Nanobody mutations against Staphylococcus aureus restriction endonuclease subunit S

The nanobody covered a surface of helices and loops on restriction endonuclease subunit S from Staphylococcus aureus, with a hydrophobic patch beside a more polar stretch. All structures were predicted, and every outcome reflects a model's assessment of the interface, with nothing measured.

Target sequence, possibly one domain of the protein: MEDIASQVYGGGTPNTKIKEFWNGDIPWIQSSDVKVNDLILQQCNKFISKNSIELSSAKLIPANSIAIVTRVGVGKLCLVEFDYATSQDFLSLSSLKYDKLYSLSSLLYTMKKISANLQGTSIKGITKKELLDSIIKIPHNLEEQQKIGELFYKIDKYISFNKCKIEMLKSLKQGLLQKMFI

Starting nanobody (VHH) sequence: DVQLVESGGGLVQAGGSLRLSCAASGFTFSLTVMYWGRQAPGKGREWVSGIRADNGKTAYASSVKGRFTISRDNAKNTLYLQMNNLKPEDTALYYCVKDPQEADDDDYYPDDVDYWGQGTQVTVSS

The predicted pose of the binder on its target:
């Protein structure tokens, strides 16, 4: 894990009682903003000010980083294509050394394994050290990385789309049953 | 018990200066982010300035930037606000405020509350 990125950032939550800290242009990401079926983050709900960065543990994280939830929803992650900050529940991998889509897919697989190992324990998170010590297999060839990353990204999007379609059909069926059997 | 006792307020003419002090006790001041806040008559509470414990970085509301200077003396557990070129709109009750978290703590618990002092009145006459 440590070899995949040149820089690693933690996060923080600016003081929520200071309205000026939450009236700015810096996207601030919390665990609820990260959806399992949307691996590239499109938008977030909260924005913080530069003053909040100066006066809190929040950090400005450069674009094209992977944000990983380390507690409260461990196993969720996303690629963030803009500059951002996060809550304390994240570790962000920045200045990726390998293809960003490959890195995203590889980390998703690794996080699924880590999440499975946490089941059956009282542990609700993963430390920075434990995450960074995880082993990730990296192909030598950048073109191979890009092809693998694109393939798995497309497969994951297709799986997500079909899951949504199934839920829509279930809802339609339930509504028709209610209407037909009043 | 957390205690924050402000002093140094008073009546001053526009363009004048005041220095506020806040004596802090009941917590590890040297590890704690501190703020000044204020409340003008008929308005809500407003953040004015802050100073970090770990690196001494400061920040200011745009309305006071360049006129006010926040500082701290960790040996005396004292927070200061130097207010220069005071304007009538600076008239308010000024509060010393303790952030609920220590500066080098990576964990944040959102249900924690800020601690506010009793305040010291600053009145700027035109």
């Amino acid at each position: 894990m440590e070899d995949i990125a040149s820089q690693v950032y933690g996060g923080g939550t600016p003081n929520t009682k200071i309205k000026e800290f939450w009236n700015g242009d810096i996207p601030w990401i919390q665990s609820s903003d990260v959806k399992v079926n949307d691996l590239i983050l499109q938008q977030c709900n909260k924005f913080i000010s530069k003053n909040s960065i100066e006066l809190s543990s929040a950090k400005l994280i450069p674009a094209n980083s992977i944000a990983i939830v380390t507690r409260v929803g461990v196993g969720k992650l996303c690629l963030v294509e803009f500059d951002y900050a996060t809550s304390q529940d994240f570790l962000s991998l920045s200045s990726l050394k390998y293809d960003k889509l490959y890195s995203l897919s590889s980390l998703l697989y690794t996080m699924k394994k880590i999440s499975a190992n946490l089941q059956g324990t009282s542990i609700k998170g993963i430390t920075k050290k434990e995450l960074l010590d995880s082993i990730i297999k990296i192909p030598h060839n950048l073109e191979e990385q890009q092809k693998i990353g694109e393939l798995f990204y497309k497969i994951d999007k297709y799986i997500s789309f079909n899951k949504c379609k199934i839920e829509m059909l279930k809802s339609l069926k339930q509504g028709l049953l209610q209407k037909m059997f009043i | 018990d957390v205690q924050l006792v402000e002093s140094g307020g008073g009546l001053v003419q526009a363009g004048g200066s005041l220095r506020l002090s806040c004596a802090a006790s009941g917590f590890t001041f040297s590890l704690t982010v501190m703020y000044w806040g204020r409340q003008a008559p008929g308005k809500g509470r407003e953040w004015v300035s802050g100073i970090r414990a770990d690196n001494g970085k400061t920040a200011y509301a745009s309305s006071v930037k360049g006129r006010f200077t926040i500082s701290r003396d960790n040996a005396k557990n004292t927070l200061y606000l130097q207010m220069n070129n005071l304007k009538p709109e600076d008239t308010a009750l000024y509060y010393c405020v303790k952030d609920p978290q220590e500066a080098d703590d990576d964990d944040y618990y959102p249900d924690d509350v800020d601690y506010w002092g009793q305040g010291t009145q600053v009145t700027v006459s035109s």

Residues are numbered sequentially along each chain, without an antibody numbering scheme. At the start, binder Y35, W47 and A59 lay against the patch formed by target I18, F21 and L55. CDR2 met target E54 and S56, while CDR3 reached target T13, N15 and Q88. Each candidate was made from the baseline, the best design up to that point, and compared with it. All mutations were in the binder.

Candidate 1. Y35A+R52T changed a CDR1 tyrosine resting on target I18, F21 and L55, and a CDR2 arginine that lay against target E54 and L55 and hydrogen-bonded to the S56 backbone. Predicted binding was weaker. The model found no reliable placement for the nanobody, probably because both shorter side chains gave up contacts, although their effects could not be separated.

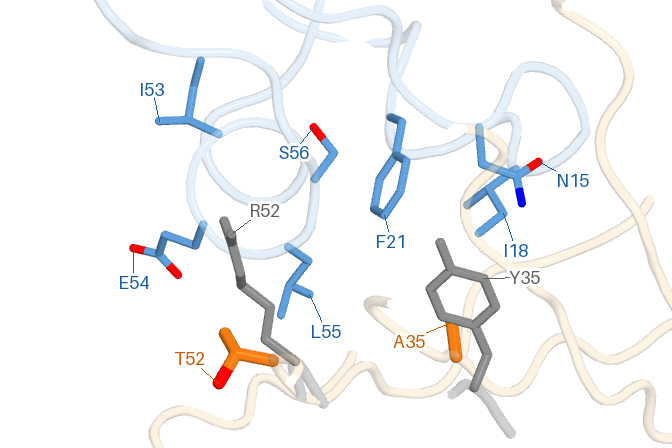
R52T and Y35A near target I18, F21, E54, L55 and S56, with old side chains gray, new ones orange and target residues blue. In every panel, a dashed line is a polar contact in that particular model; the text counts only contacts that most of the models share.

Candidate 2. I51F+R52T enlarged a CDR2 residue that only grazed target L55 and shortened the arginine beside target E54, L55 and S56. The pair was computed to be unfavorable. The binding geometry was uncertain. Losing the arginine could have been enough, so little was learned about the phenylalanine.

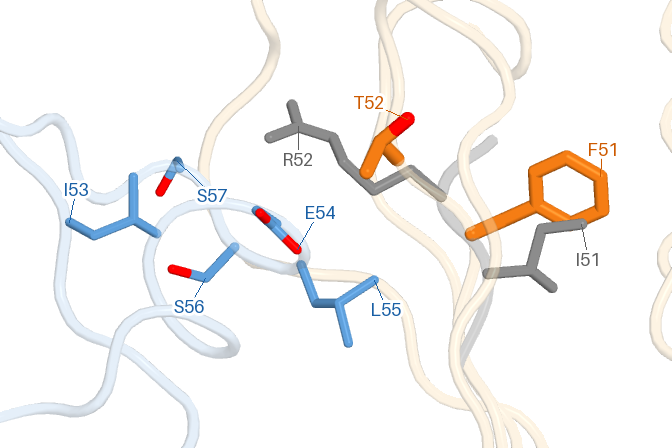
R52T and I51F beside target residues I53 to S57.

Candidate 3. G50K+D107N replaced a CDR2 glycine in faint contact with target L55 and a CDR3 aspartate with no lasting partner. This candidate was inferior by the score. No dependable complex emerged. A long, charged lysine may have been hard to accommodate against the hydrophobic patch, but it was not tested alone.

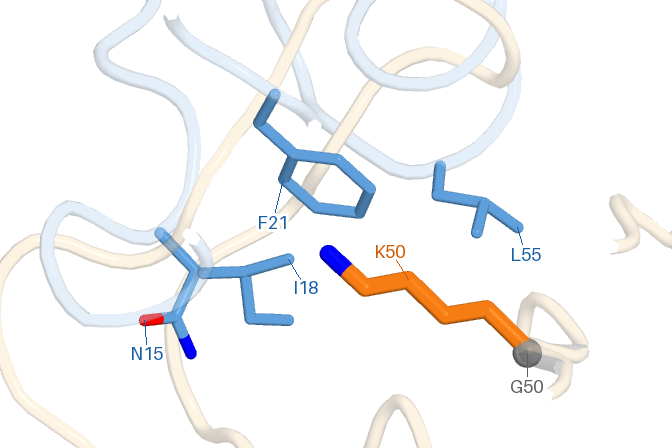
G50K overlaid on the baseline pose, near target N15, I18, F21 and L55.

Candidate 4. R52Y+D114E altered the arginine contacting target E54, L55 and S56, along with a CDR3 aspartate hydrogen-bonded to target N15. Predicted binding was reduced, and the pose became uncertain. Tyrosine offered bulk without arginine's charge or array of hydrogen-bond donors, and glutamate may have been too long for the N15 contact.

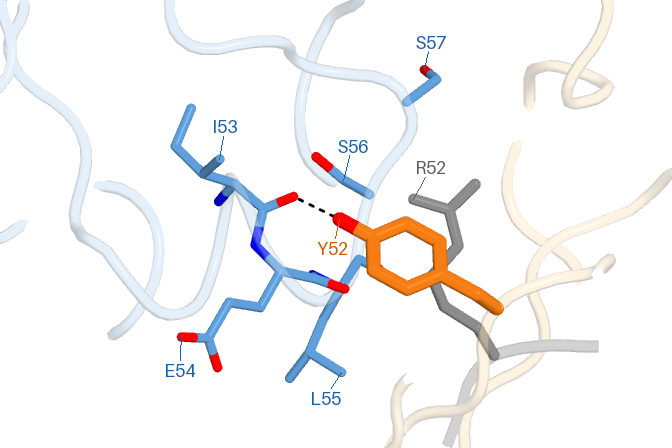
R52Y next to target I53, E54, L55, S56 and S57.

Candidate 5. R52L alone put leucine in place of the arginine that lay along target E54 and L55 and bonded to the S56 backbone. It was expected to hurt binding. The model again could not settle on a complex. This isolated position 52 and suggested that hydrophobic contact could not substitute for arginine's reach and hydrogen bonding to exposed backbone.

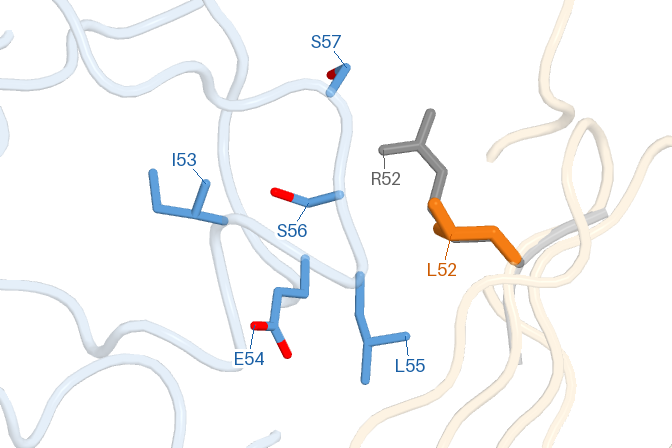
R52L with the target segment from I53 to S57.

Candidate 6. Y35I+D105P+D107G replaced the tyrosine on target I18, F21 and L55 and two CDR3 aspartates without stable contacts. Predicted binding was essentially unchanged, and the baseline stayed. Binder I35 kept target F21 and L55, P105 found no partner, and G107 brushed target K128. The nanobody shifted: its D99 and Q101 gained contacts around target S56 and S57, while W47, R52 and A59 each lost some packing. Gains and losses may have cancelled.

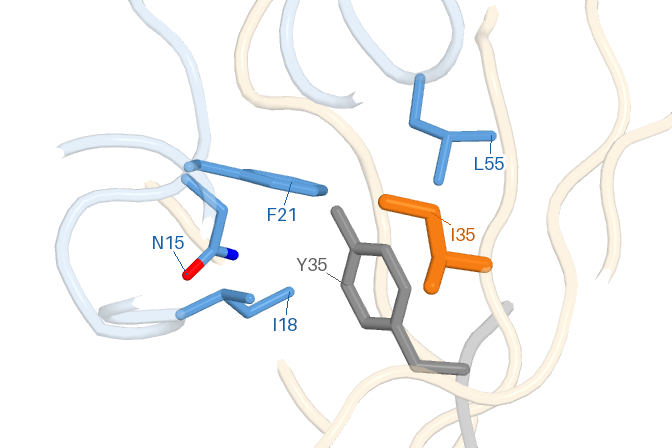
Y35I near target N15, I18, F21 and L55.

Candidate 7. Y108M+D114E changed two CDR3 residues, the tyrosine against target T13 and Q88 and the aspartate bonded to target N15. The combination was computed to be unfavorable. The nanobody had no trustworthy placement. Disturbing both of these holds on the target's loops was a plausible cause, though neither mutation could be blamed individually.

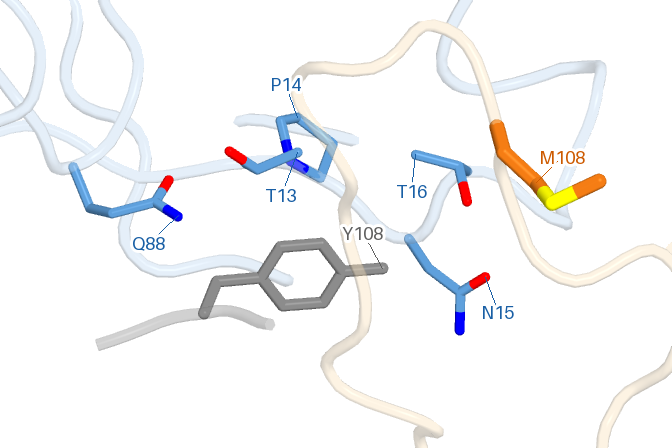
Y108M superimposed on the baseline pose, with target T13 to T16 and Q88.

Candidate 8. D107E lengthened a CDR3 aspartate that had no persistent target contact. Predicted binding was improved, and this became the baseline. Binder E107 formed a salt bridge with target R71, while Y108 gained packing on target N15 and the D112 backbone bonded to target K17. The extra methylene probably brought the carboxylate within reach of the arginine.

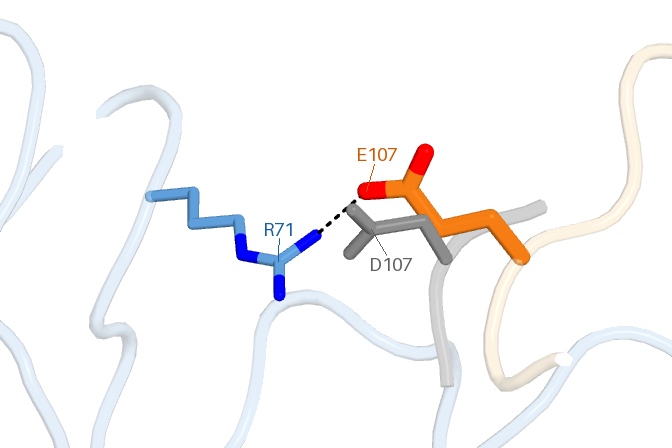
D107E and target R71.

Candidate 9. Q101R replaced a CDR3 glutamine that also lacked a regular partner. The candidate was superior by the score, so R101 joined E107 in the baseline. The arginine hydrogen-bonded to the backbone of target T13, although a backbone bond from binder P110 to target K17 disappeared. A long hydrogen-bond donor appeared to suit this exposed loop.

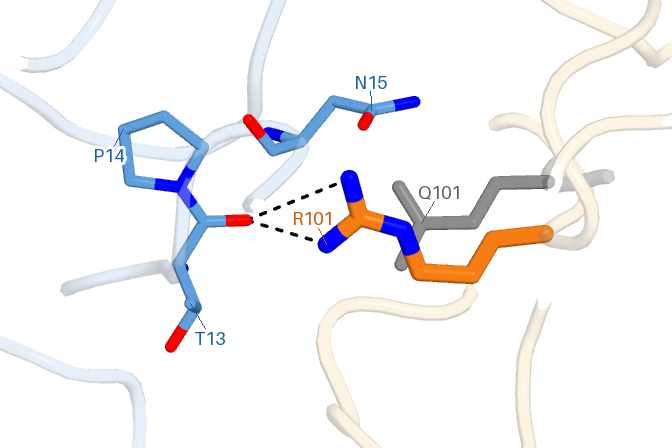
Q101R beside target T13, P14 and N15.

Candidate 10. Y35F+D106E+Y108F changed the tyrosine on target I18, F21 and L55, a CDR3 aspartate against target Q88, and the tyrosine now lying on target T13 and T16 and hydrogen-bonded to T16. Predicted binding was weaker. Binder F35 retained the patch contacts, but E106 had no stable partner, and F108 rested on target N15 and T16 without the hydrogen bond. The missing hydroxyl at 108 and the lost Q88 contact may both have contributed.

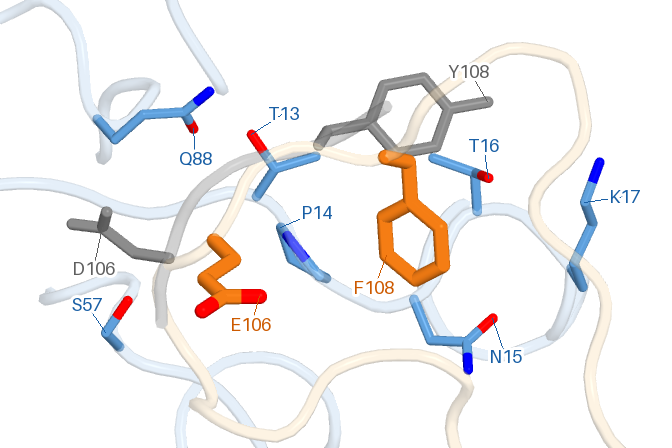
Y108F and D106E near target T13 to K17, S57 and Q88.

Candidate 11. V33S+R52K replaced a CDR1 valine at the edge of target L55 and the arginine contacting target E54, L55 and S56. Predicted binding was greatly reduced. No credible pose remained. Lysine preserved the charge, which hinted that the branched guanidinium group itself mattered, although V33S may have added to the loss.

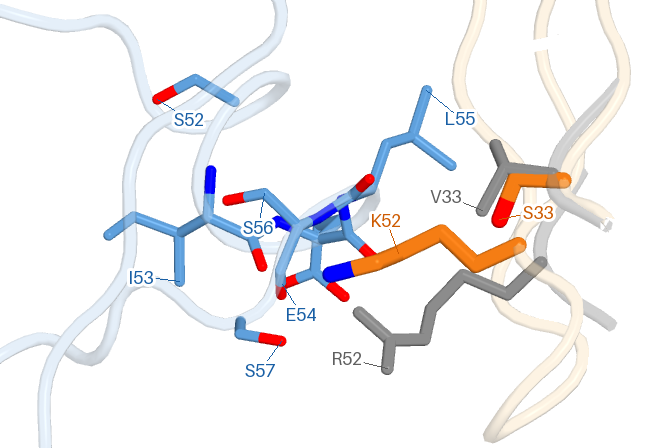
R52K and V33S placed on the baseline pose, beside target residues S52 to S57.

Candidate 12. G56S+D114N changed a CDR2 glycine with no consistent target contact and the aspartate bonded to target N15. The pair was computed to be favorable, and both mutations were carried forward. Binder S56 found no partner, N114 kept the N15 bond, and R52 traded packing on target E54 for a hydrogen bond to its backbone. A neutral amide evidently could serve at 114, but the serine might also have helped by restraining CDR2.

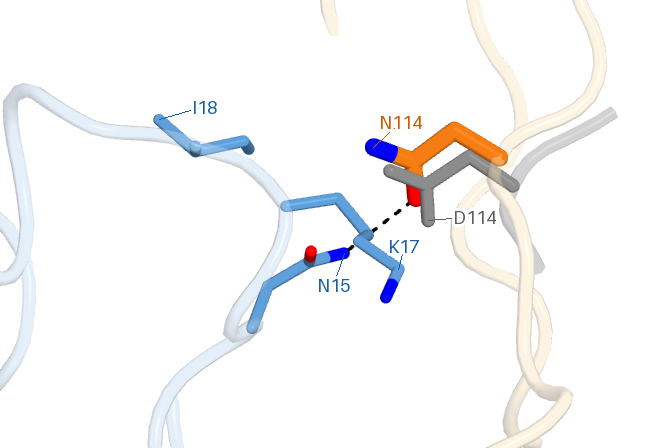
D114N near target N15, K17 and I18.

Candidate 13. Y35F+D99E+E107D altered the tyrosine on the hydrophobic patch, a CDR3 aspartate bonded to target N15, and the glutamate paired with target R71. Predicted binding was much weaker. Binder F35 and E99 kept the same partners, but D107 lost the salt bridge, and D106 lost a hydrogen bond to target S57. Undoing the gain of candidate 8 probably explained part of the drop, without clearing the other mutations.

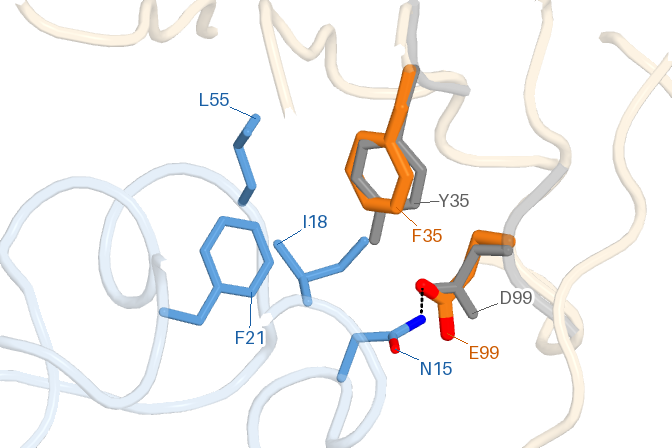
Y35F and D99E with target N15, I18, F21 and L55.

Candidate 14. K57R+D105E exchanged a CDR2 lysine, packed against and salt-bridged to target E54, and an aspartate without a firm partner. The candidate was about level by the score and was not adopted. Binder R57 reproduced the lysine's contacts, E105 only skimmed target S57, and D106 lost its bond to that serine. Either basic side chain seemed able to satisfy target E54.

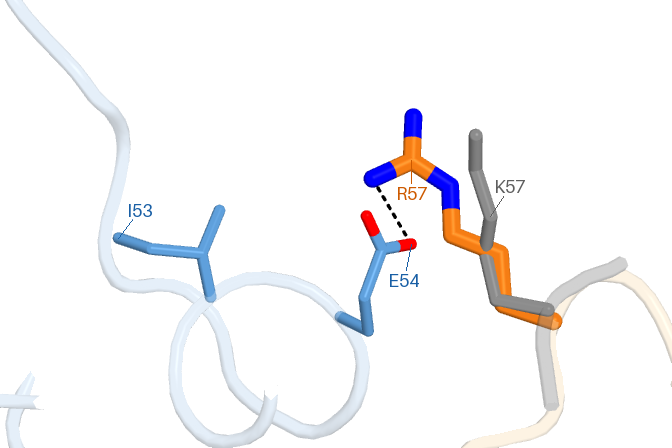
K57R beside target I53 and E54.

Candidate 15. K57R+Y109D+V113D changed the lysine paired with target E54 and two CDR3 residues that made no sustained contact. Predicted binding was stronger, and all three mutations entered the baseline. Binder R57 kept the E54 salt bridge, D109 had no partner, and D113 formed a salt bridge with target K17. Binder D106 left target S57 and took over R71 from E107, while D105 gained hydrogen bonds to the target's T13 backbone and Q88. The added charge pair and rearranged CDR3 contacts were likely contributors, though no mutation was isolated.

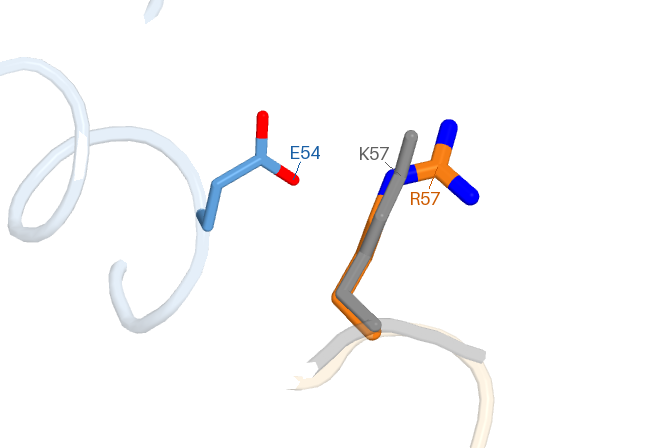
K57R and target E54.

Candidate 16. D112I put a hydrophobic residue in place of a CDR3 aspartate in marginal contact with target K17. Predicted binding was about the same, and the baseline was retained. Binder I112 remained just as peripheral, while hydrogen bonds from D105 to target T13 and from D111 to target K17 were lost. Neither those bonds nor the charge at 112 seemed decisive.

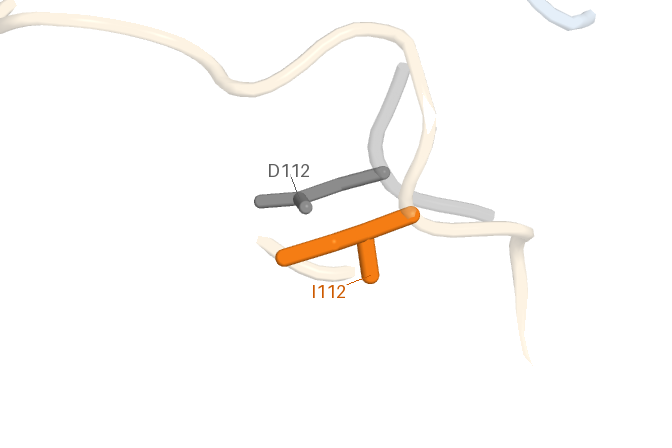
D112I, with no target residue near enough to be drawn.

Candidate 17. Y35L+R101K+D111S replaced the tyrosine now covering target N15, I18, F21 and L55, the arginine bonded to the target's T13 backbone, and a CDR3 aspartate whose backbone bonded to target K17. The set was expected to hurt binding. Binder L35 reached only target I18, while K101 and S111 merely grazed their former partners. Binder D105 also lost its bonds to target T13 and Q88. Thinner packing and weaker hydrogen bonding probably acted together.

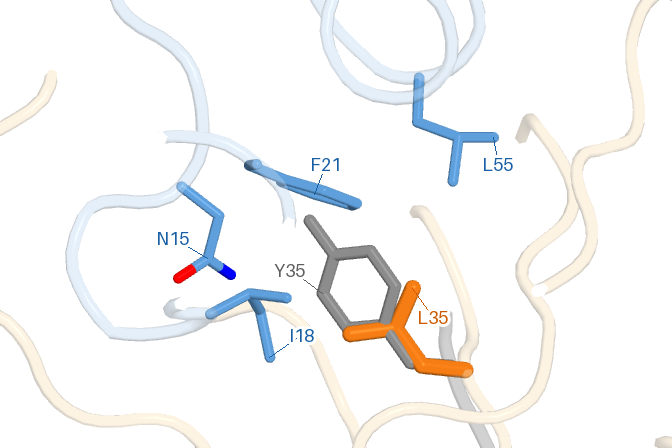
Y35L facing target N15, I18, F21 and L55.

Candidate 18. Y108F+N114V changed the tyrosine lying on target T13 and T16 and bonded to the T16 backbone, plus the asparagine bonded to target N15. The candidate was far inferior by the score. Binder F108 packed on target N15 and V114 on target I18, with both hydrogen bonds gone. Binder P110 and D111 gained contacts around target T13 and T16, but D105 lost its hydrogen bonds and D106 its salt bridge to target R71. Nonpolar packing apparently could not replace this polar network.

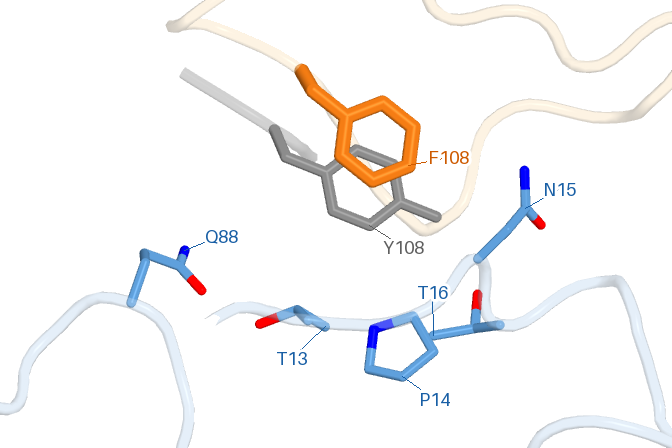
Y108F near target T13, P14, N15, T16 and Q88.

The best design overall was candidate 15, carrying G56S+K57R+Q101R+D107E+Y109D+V113D+D114N. Its predicted binding was far stronger than that of the starting design, and its interface was modelled with confidence.

Final sequence: DVQLVESGGGLVQAGGSLRLSCAASGFTFSLTVMYWGRQAPGKGREWVSGIRADNSRTAYASSVKGRFTISRDNAKNTLYLQMNNLKPEDTALYYCVKDPREADDDEYDPDDDNYWGQGTQVTVSS

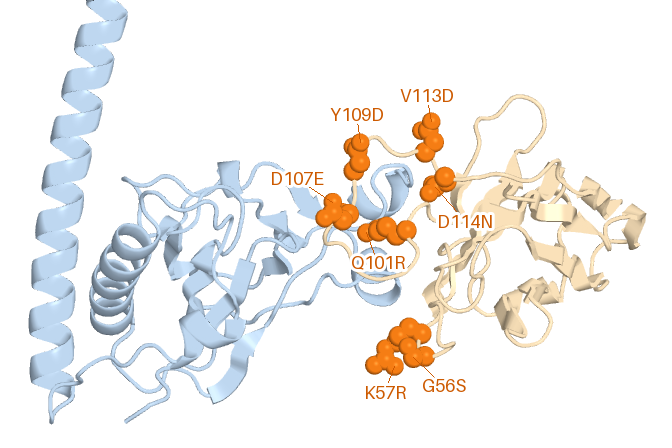
The final complex, with the target pale blue, the binder pale orange and side chains that differ from the start as orange spheres.

The predictions favored a binder that covered the target's I18, F21 and L55 patch with Y35, W47 and A59, supported by a backbone bond from Y60 to target N51. Tyrosine was the safest choice at 35, although isoleucine was tolerated in a shifted pose. They also favored arginine at 52, bonding to the target backbone at I53, E54 and S56, and either lysine or arginine at 57 opposite target E54.

In CDR3, the preferred chemistry was polar: R101 for the target's T13 backbone, Y108 with its hydroxyl for T16, and short hydrogen-bonding side chains, D99 and N114, for N15. Acidic residues suited the target's basic ones, with binder D113 facing K17 and E107 or D106 reaching R71, while position 112 tolerated a hydrophobic replacement. The clearest thing to avoid was replacing binder R52, since every such candidate lost a reliable pose. On evidence from combined mutations only, the predictions also disfavored lysine at 50, removal of the tyrosine hydroxyl at 35 or 108 by a change to phenylalanine, and glutamate or valine at 114.